Researcher: The target is an ABM domain-containing protein from an unclassified Paenibacillus: MMEQMTDMKSQENEVLELVMFRLKADTDPKQFIAAAGILEQLLANQIPGFVRRSLLCTEDGTSWTDLISWKDMQSAVSALKQLPATVEFKNFASMIDPQDMVMRHLIPAQKWGTES

The starting nanobody, numbered sequentially like the target, is: QVQLVESGGGLVQAGGSLRLSCAASGNISREYIGGWYRQTPGSQRELVATIQRDRSGEAGNTNYVDSVKGRFTISGDNAKNTVYLQMSSLKPEDTAVYYCNLLLFRNGFFGVYDYWGQGTQVTVSS

Computed backbone of the complex, before any changes:
Amino acid sequence: MMEQMTDMKSQENEVLELVMFRLKADTDPKQFIAAAGILEQLLANQIPGFVRRSLLCTEDGTSWTDLISWKDMQSAVSALKQLPATVEFKNFASMIDPQDMVMRHLIPAQKWGTES
Amino acid sequence: QVQLVESGGGLVQAGGSLRLSCAASGNISREYIGGWYRQTPGSQRELVATIQRDRSGEAGNTNYVDSVKGRFTISGDNAKNTVYLQMSSLKPEDTAVYYCNLLLFRNGFFGVYDYWGQGTQVTVSS
């Protein structure tokens, strides 16, 4: 019951943060995924408004997407201001090539299918 | 260093319009999130609208809180380093101090800089 009410409110104002990037040359993807997991624990436990996250890549491992769901835009922007000071974020971000990085904030226009 | 100066606030009748301007001085990166926040006495500053500009410098995605959707429009003018908030169909509930915020990205996420203006009062009388 409480989880369902929380999901309804999150969906009403939900903001999806889409970050697309390549890793720096010679980066071990297993180490990158491990650093992403450490950052996930920080997000889930300490960053207000964090809802869920998917780290995705192309089959050849060359292009990556970090897709983060936030309760609202204020939460997403607040996290962008807070995270750069954290060791967890610094370690994660240090593996990303900043040259081609793209970040977008999107709202759900419509959803179809079953919730997964 | 970047300094932000808001202007365009004032007293307006309900149903009226105002255009807020936020002029940025200093060296501004091409990638940023510009925003307007508002605050009433005794409350925390709340987000009203954002505009995200990518590396091309063109105005990109906008986002609004539900209470202002369809009434407020955020926009930017790259040539003037200025972000605007066009407010229409104003209601007494919109009365607040409005603050401009500029979140600049320099060198990816390693150079994240958060700047605030001093605020401009908007008062909507019934």
């Amino acid at each position: 019951m409480m989880e369902q009410m929380t999901d309804m409110k999150s969906q009403e104002n939900e903001v999806l943060e889409l970050v697309m990037f390549r890793l720096k040359a010679d980066t071990d993807p297993k180490q990158f995924i491990a650093a992403a997991g450490i950052l996930e624990q920080l997000l889930a436990n300490q960053i207000p408004g964090f809802v869920r996250r998917s780290l995705l890549c192309t089959e050849d491992g060359t292009s990556w997407t970090d897709l983060i769901s936030w309760k609202d835009m204020q939460s997403a922007v607040s996290a962008l201001k807070q995270l750069p000071a954290t060791v967890e974020f610094k370690n994660f971000a240090s593996m990303i090539d900043p040259q081609d990085m793209v970040m977008r904030h999107l709202i759900p226009a419509q959803k179809w299918g079953t919730e997964s | 260093q970047v300094q932000l100066v808001e202007s365009g606030g004032g007293l307006v009748q309900a149903g009226g319009s105002l255009r807020l301007s936020c002029a940025a001085s200093g060296n501004i990166s091409r990638e940023y999130i510009g925003g307007w926040y508002r605050q009433t006495p005794g409350s925390q500053r709340e987000l009203v609208a954002t505009i995200q500009r990518d590396r091309s410098g063109e105005a990109g995605n906008t986002n609004y809180v539900d209470s202002v959707k369809g009434r407020f429009t955020i926009s930017g003018d790259n040539a003037k380093n200025t972000v605007y908030l066009q407010m229409s169909s104003l209601k007494p509930e919109d009365t607040a101090v409005y603050y401009c915020n500029l979140l600049l990205f320099r060198n990816g996420f390693f150079g994240v800089y958060d700047y605030w203006g001093q605020g401009t009062q908007v008062t909507v009388s019934s």

How does it sit?

Modeller: All structures and outcomes here are computed, not measured. The binder's CDR2 hydrogen-bonds along the target's Pro98 to His105 stretch, and its framework rests on target Met73 and Gln74. CDR3 covers target Leu80, Lys81, Pro84 and a hydrophobic patch around Met101 and Met103. This design is our first template, the best so far, against which mutations are compared.

Researcher: So if I introduce Asp114Asn, does binding go down?

Modeller: Yes, predicted binding drops sharply. Asp114 in CDR3 packs against target Lys81 and forms a salt bridge with it. Asparagine has a similar shape but no charge, and the variant finds no reliable pose, suggesting that the charge matters.

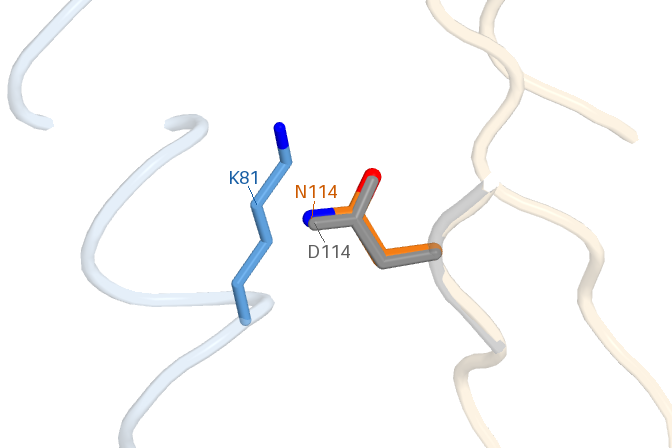
Asp114Asn, overlaid on the earlier pose, beside target Lys81, with the old side chain gray, the new orange and the target blue. Dashes in these pictures mark polar contacts in a single prediction; the discussion ignores those that don't recur across predictions.

Researcher: I need a binder at least as good as the template. Does Gly108Ser clear that bar?

Modeller: Yes, it is predicted to match it, so the template stays. Gly108 in CDR3 only grazes target Pro98 and Met101. Serine hydrogen-bonds to the Pro98 backbone, but binder Gln52 loses its bond to the target's His105 backbone, perhaps offsetting the gain.

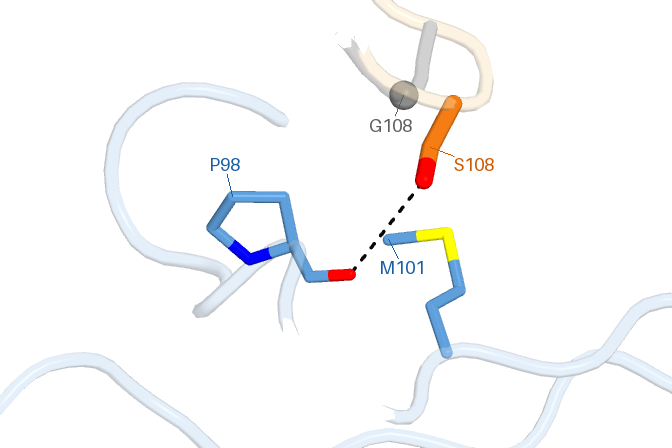
Gly108Ser near target Pro98 and Met101.

Researcher: Would Asp54Asn+Phe110Leu likely compromise the hold on the target?

Modeller: Unlikely; the predicted hold tightens, and this becomes the template. Asp54 in CDR2 has no stable contact, whereas asparagine packs on target Val102 and hydrogen-bonds to the Met103 backbone. In CDR3, leucine keeps phenylalanine's contacts with target Ala93 and Ser94. Asparagine's ability to donate a hydrogen bond may explain the gain, but neither mutation is isolated.

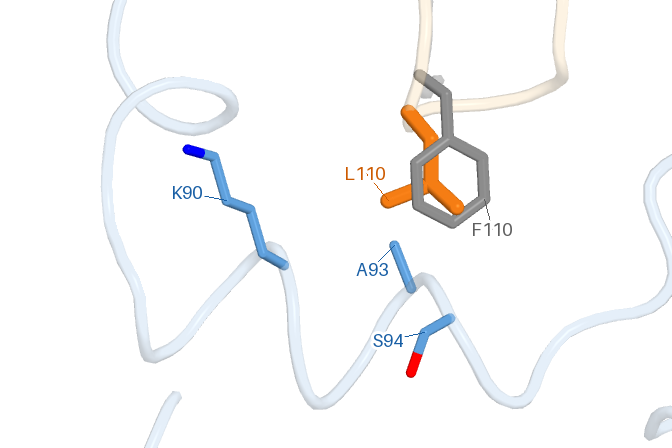
Phe110Leu near target Lys90, Ala93 and Ser94.

Researcher: If I introduce Gln52Glu+Ser56Asn, does binding weaken?

Modeller: No, it holds steady in the prediction, and neither mutation is kept. In CDR2, Gln52 bonds to target His105 and the Met103 backbone. Glutamate keeps the His105 bond, swaps the Met103 backbone for that of His105, and packs on Arg104 and His105. Position 56 goes from no lasting contact to brushing target Val102.

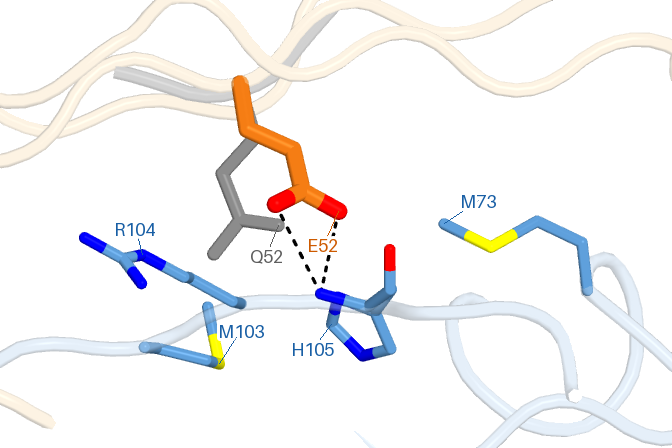
Gln52Glu among target Met73, Met103, Arg104 and His105.

Researcher: Is Phe105Tyr at least as good as the template?

Modeller: No, it is predicted to fall short. Either ring at this CDR3 position packs on target Met103, but binder Phe109 loses target Val19. The added hydroxyl may suit these hydrophobic surroundings poorly.

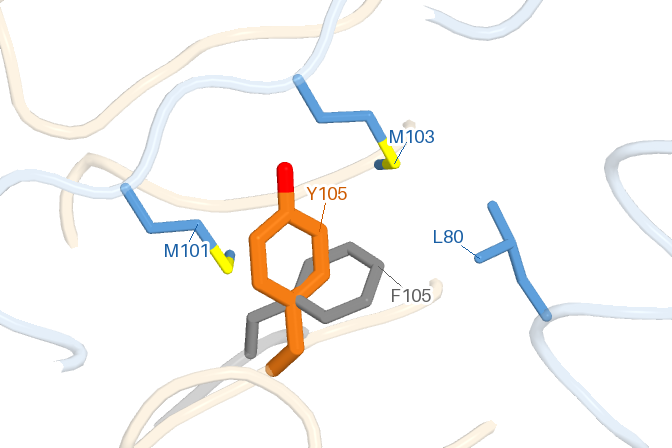
Phe105Tyr near target Leu80, Met101 and Met103.

Researcher: Would Glu31Asn+Ser56Asn loosen the hold?

Modeller: Yes, the modelled hold weakens. Position 31 in CDR1 just skims target Met101 before and after, and Asn56 again brushes target Val102. Binder Phe109 loses target Leu80, but the mutated residues' own contacts don't explain the decline.

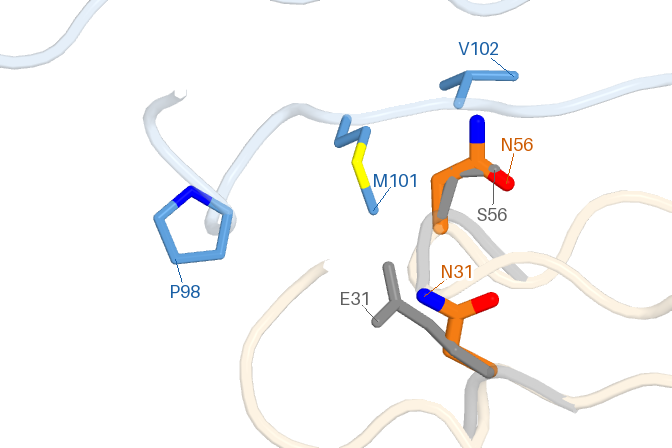
Glu31Asn+Ser56Asn near target Pro98, Met101 and Val102.

Researcher: With Leu110Ile+Asp114Asn, does binding go down?

Modeller: Yes, predicted binding falls steeply. In the template, Leu110 rests on target Ala93 and Ser94, and Asp114 pairs with target Lys81; the variant has no dependable pose. Asp114Asn alone was similarly damaging, so this says little about isoleucine.

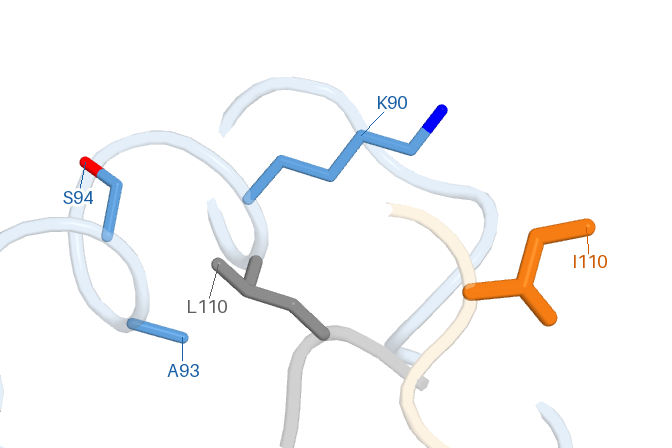
Leu110Ile, overlaid on the earlier pose, near target Lys90, Ala93 and Ser94.

Researcher: Does Gly34Ala+Ser56Asn measure up to the template?

Modeller: Yes, the prediction is about level, and the template stands. Neither glycine nor alanine at CDR1 position 34 steadily touches the target, and Asn56 adds only its faint contact with target Val102.

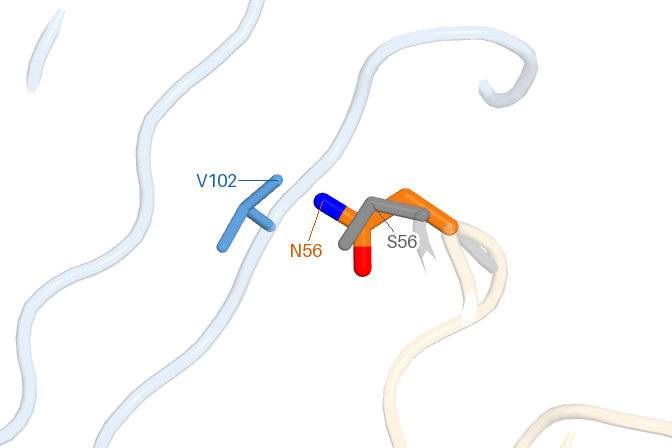
Ser56Asn beside target Val102.

Researcher: Would Gln52Glu+Gly111Glu compromise the hold?

Modeller: Unlikely; it is expected to tighten, and both mutations enter the template. Glu52 again gives up the target's Met103 backbone and engages the His105 backbone and side chain. Position 111 in CDR3 has no steady contact either way, yet the loop's contacts shift. Binder Phe109 leaves target Val19, Leu80 and Phe89 and gains Val102, while binder Asn107 and Leu110 gain target Pro98 and Ile96, respectively. Replacing a flexible glycine may reshape the loop, though neither mutation is tested alone.

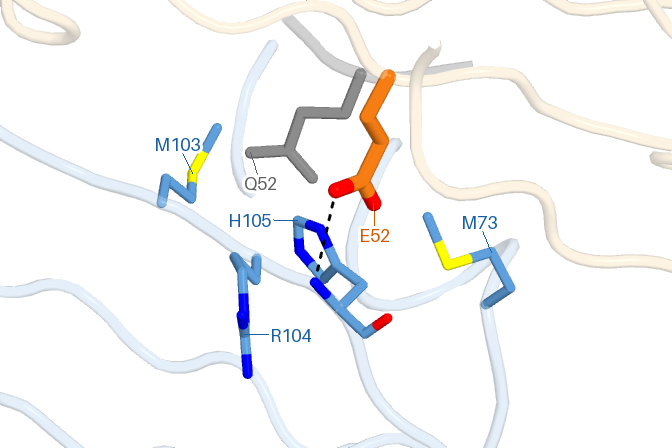
Gln52Glu among target Met73, Met103, Arg104 and His105.

Researcher: If I introduce Gly57Tyr, does binding drop?

Modeller: No, predicted binding goes up, making this the template. Gly57 in CDR2 has no stable contact, while tyrosine packs on target Arg104 and hydrogen-bonds to the His105 backbone. Binder Ser56 also settles against Arg104, although binder Thr50 loses target Met73. Aromatic rings lie well against arginine, which plausibly helps.

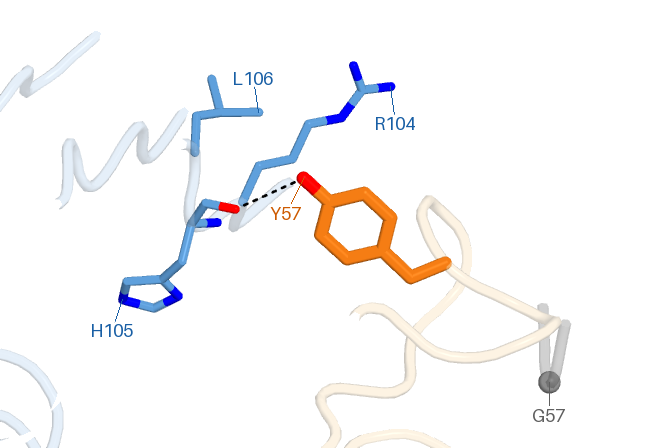
Gly57Tyr, with the old binder overlaid on the new pose, near target Arg104, His105 and Leu106.

Researcher: Does Glu52Gly+Phe109Asp clear the template's bar?

Modeller: No, it is predicted to fall far short. Glycine forfeits Glu52's hold on target His105. Phe109 covers target Met101, Val102 and Met103, but aspartate reaches only Met101 and brings charge to a hydrophobic patch. The pose shifts, and binder Leu47 and Tyr57 lose their bonds to the target. Either mutation could be responsible.

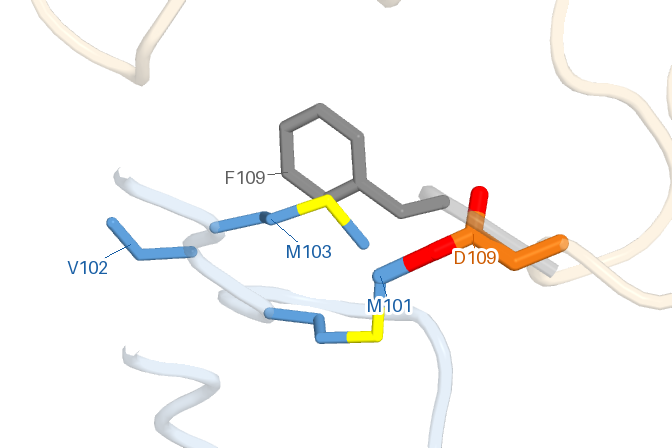
Phe109Asp near target Met101, Val102 and Met103.

Researcher: Would Tyr57Leu+Leu110Val weaken the hold?

Modeller: Unlikely; the computed hold stays about the same, so the template is unchanged. Leu57 still packs on target Arg104 but lacks tyrosine's bond to His105, while binder Ser56 gains a backbone bond to Arg104. Val110 touches target Ala93 instead of Ile96, Pro98 and Met101. Both positions seem to tolerate another hydrophobic residue, at least together.

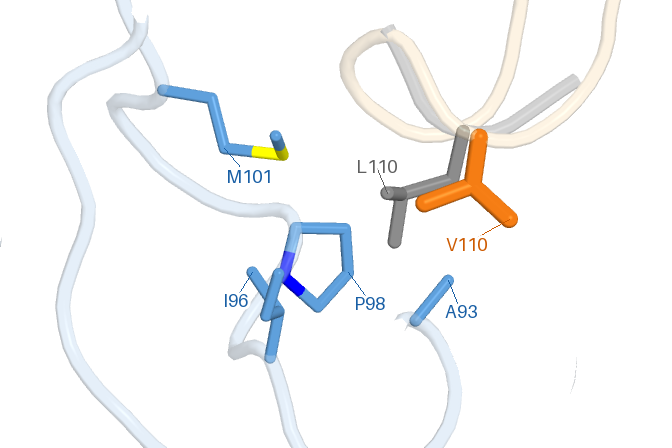
Leu110Val near target Ala93, Ile96, Pro98 and Met101.

Researcher: Does binding go down with Ile33Lys?

Modeller: Yes, it drops in the prediction. Ile33 in CDR1 lightly touches target Val77, Leu80 and His105. Lysine packs on Val77, but binder Ser56 loses its packing on target Arg104, and binder Tyr57 its bond to target His105. A long, charged side chain in this largely nonpolar spot may unsettle CDR2.

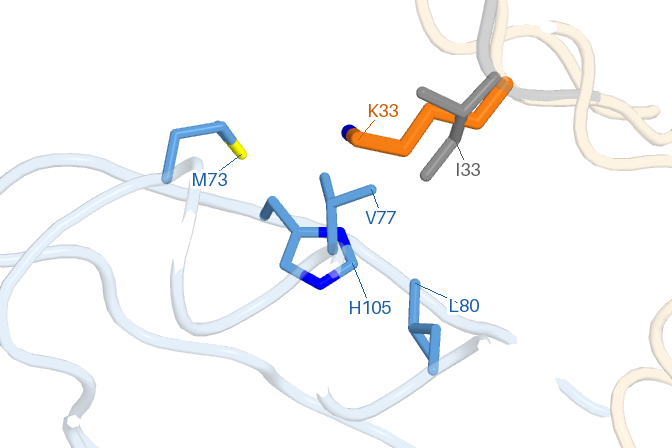
Ile33Lys among target Met73, Val77, Leu80 and His105.

Researcher: Is Asp114Ala at least a match for the template?

Modeller: No, it is predicted to be far weaker. Alanine cannot form aspartate's salt bridge with target Lys81, and no trustworthy pose emerges. As with asparagine, losing the negative charge is the likely cause.

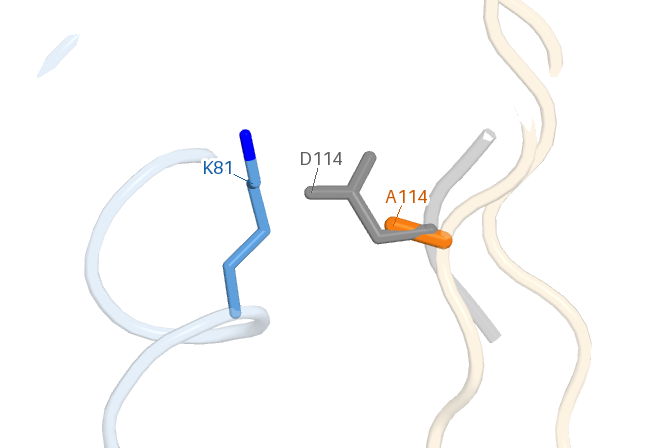
Asp114Ala beside target Lys81.

Researcher: Would Gly108Arg+Phe109Gln compromise the hold?

Modeller: Yes, severely, according to the prediction. Arginine packs on target Pro98 and Gln99, where glycine made little contact. Gln109 keeps target Met101 and Met103 but loses Val102, and binder Arg55 loses the template's salt bridge to target Asp100. The polar replacement for the ring and the extra positive charge are both suspects.

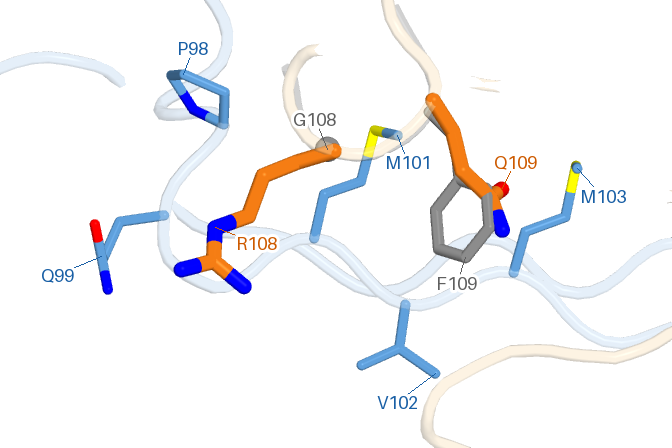
Gly108Arg+Phe109Gln near target Pro98, Gln99, Met101, Val102 and Met103.

Researcher: And if I introduce Glu52Asp+Phe105Tyr, does binding go down?

Modeller: Yes, predicted binding drops heavily. Asp52 keeps glutamate's contacts with target His105, but Tyr105 only grazes target Met101 and Met103, where phenylalanine packed on Met103. Binder Arg55, Ser56 and Tyr57 lose contacts with target Asp100, Arg104 and His105, respectively. Phe105Tyr was already unfavorable alone, and the shorter acid may also pull CDR2 out of place.

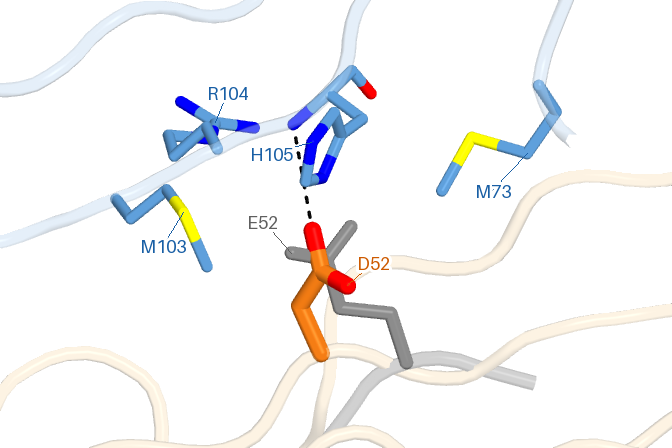
Glu52Asp among target Met73, Met103, Arg104 and His105.

Researcher: Which design is best overall?

Modeller: The one carrying Gln52Glu+Asp54Asn+Gly57Tyr+Phe110Leu+Gly111Glu, with a confidently modelled interface and far better predicted binding than the start: QVQLVESGGGLVQAGGSLRLSCAASGNISREYIGGWYRQTPGSQRELVATIERNRSYEAGNTNYVDSVKGRFTISGDNAKNTVYLQMSSLKPEDTAVYYCNLLLFRNGFLEVYDYWGQGTQVTVSS

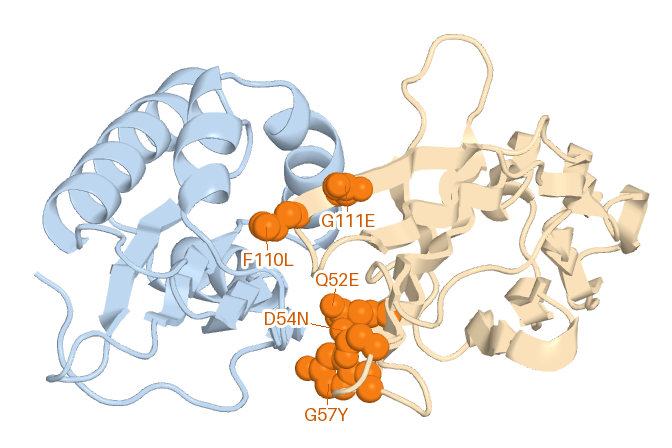
The final complex, with the target pale blue, the binder pale orange and side chains differing from the start as orange spheres.

Researcher: What does this target want from a binder?

Modeller: Most clearly, the predictions favor an acid at binder position 114, facing target Lys81. They also favor hydrophobic CDR3 side chains: Phe105 and Phe109 over the target's Met101 to Met103 patch, with leucine or perhaps valine at 110. Binder Leu47, Leu103 and Val112 pack on the target's helices, though they go untested.

In CDR2, they favor hydrogen-bonding partners for the target strand, with Glu52 at His105 and Asn54 at Met103, plus a bulky residue at 57 against target Arg104. Binder Arg55 pairs with target Asp100. Glu111 is retained without any steady contact.

They argue against neutralizing binder position 114, adding a hydroxyl at 105 or placing lysine at 33. On the weaker evidence of paired mutations, they also disfavor polar or charged residues at 109 and shortening Glu52.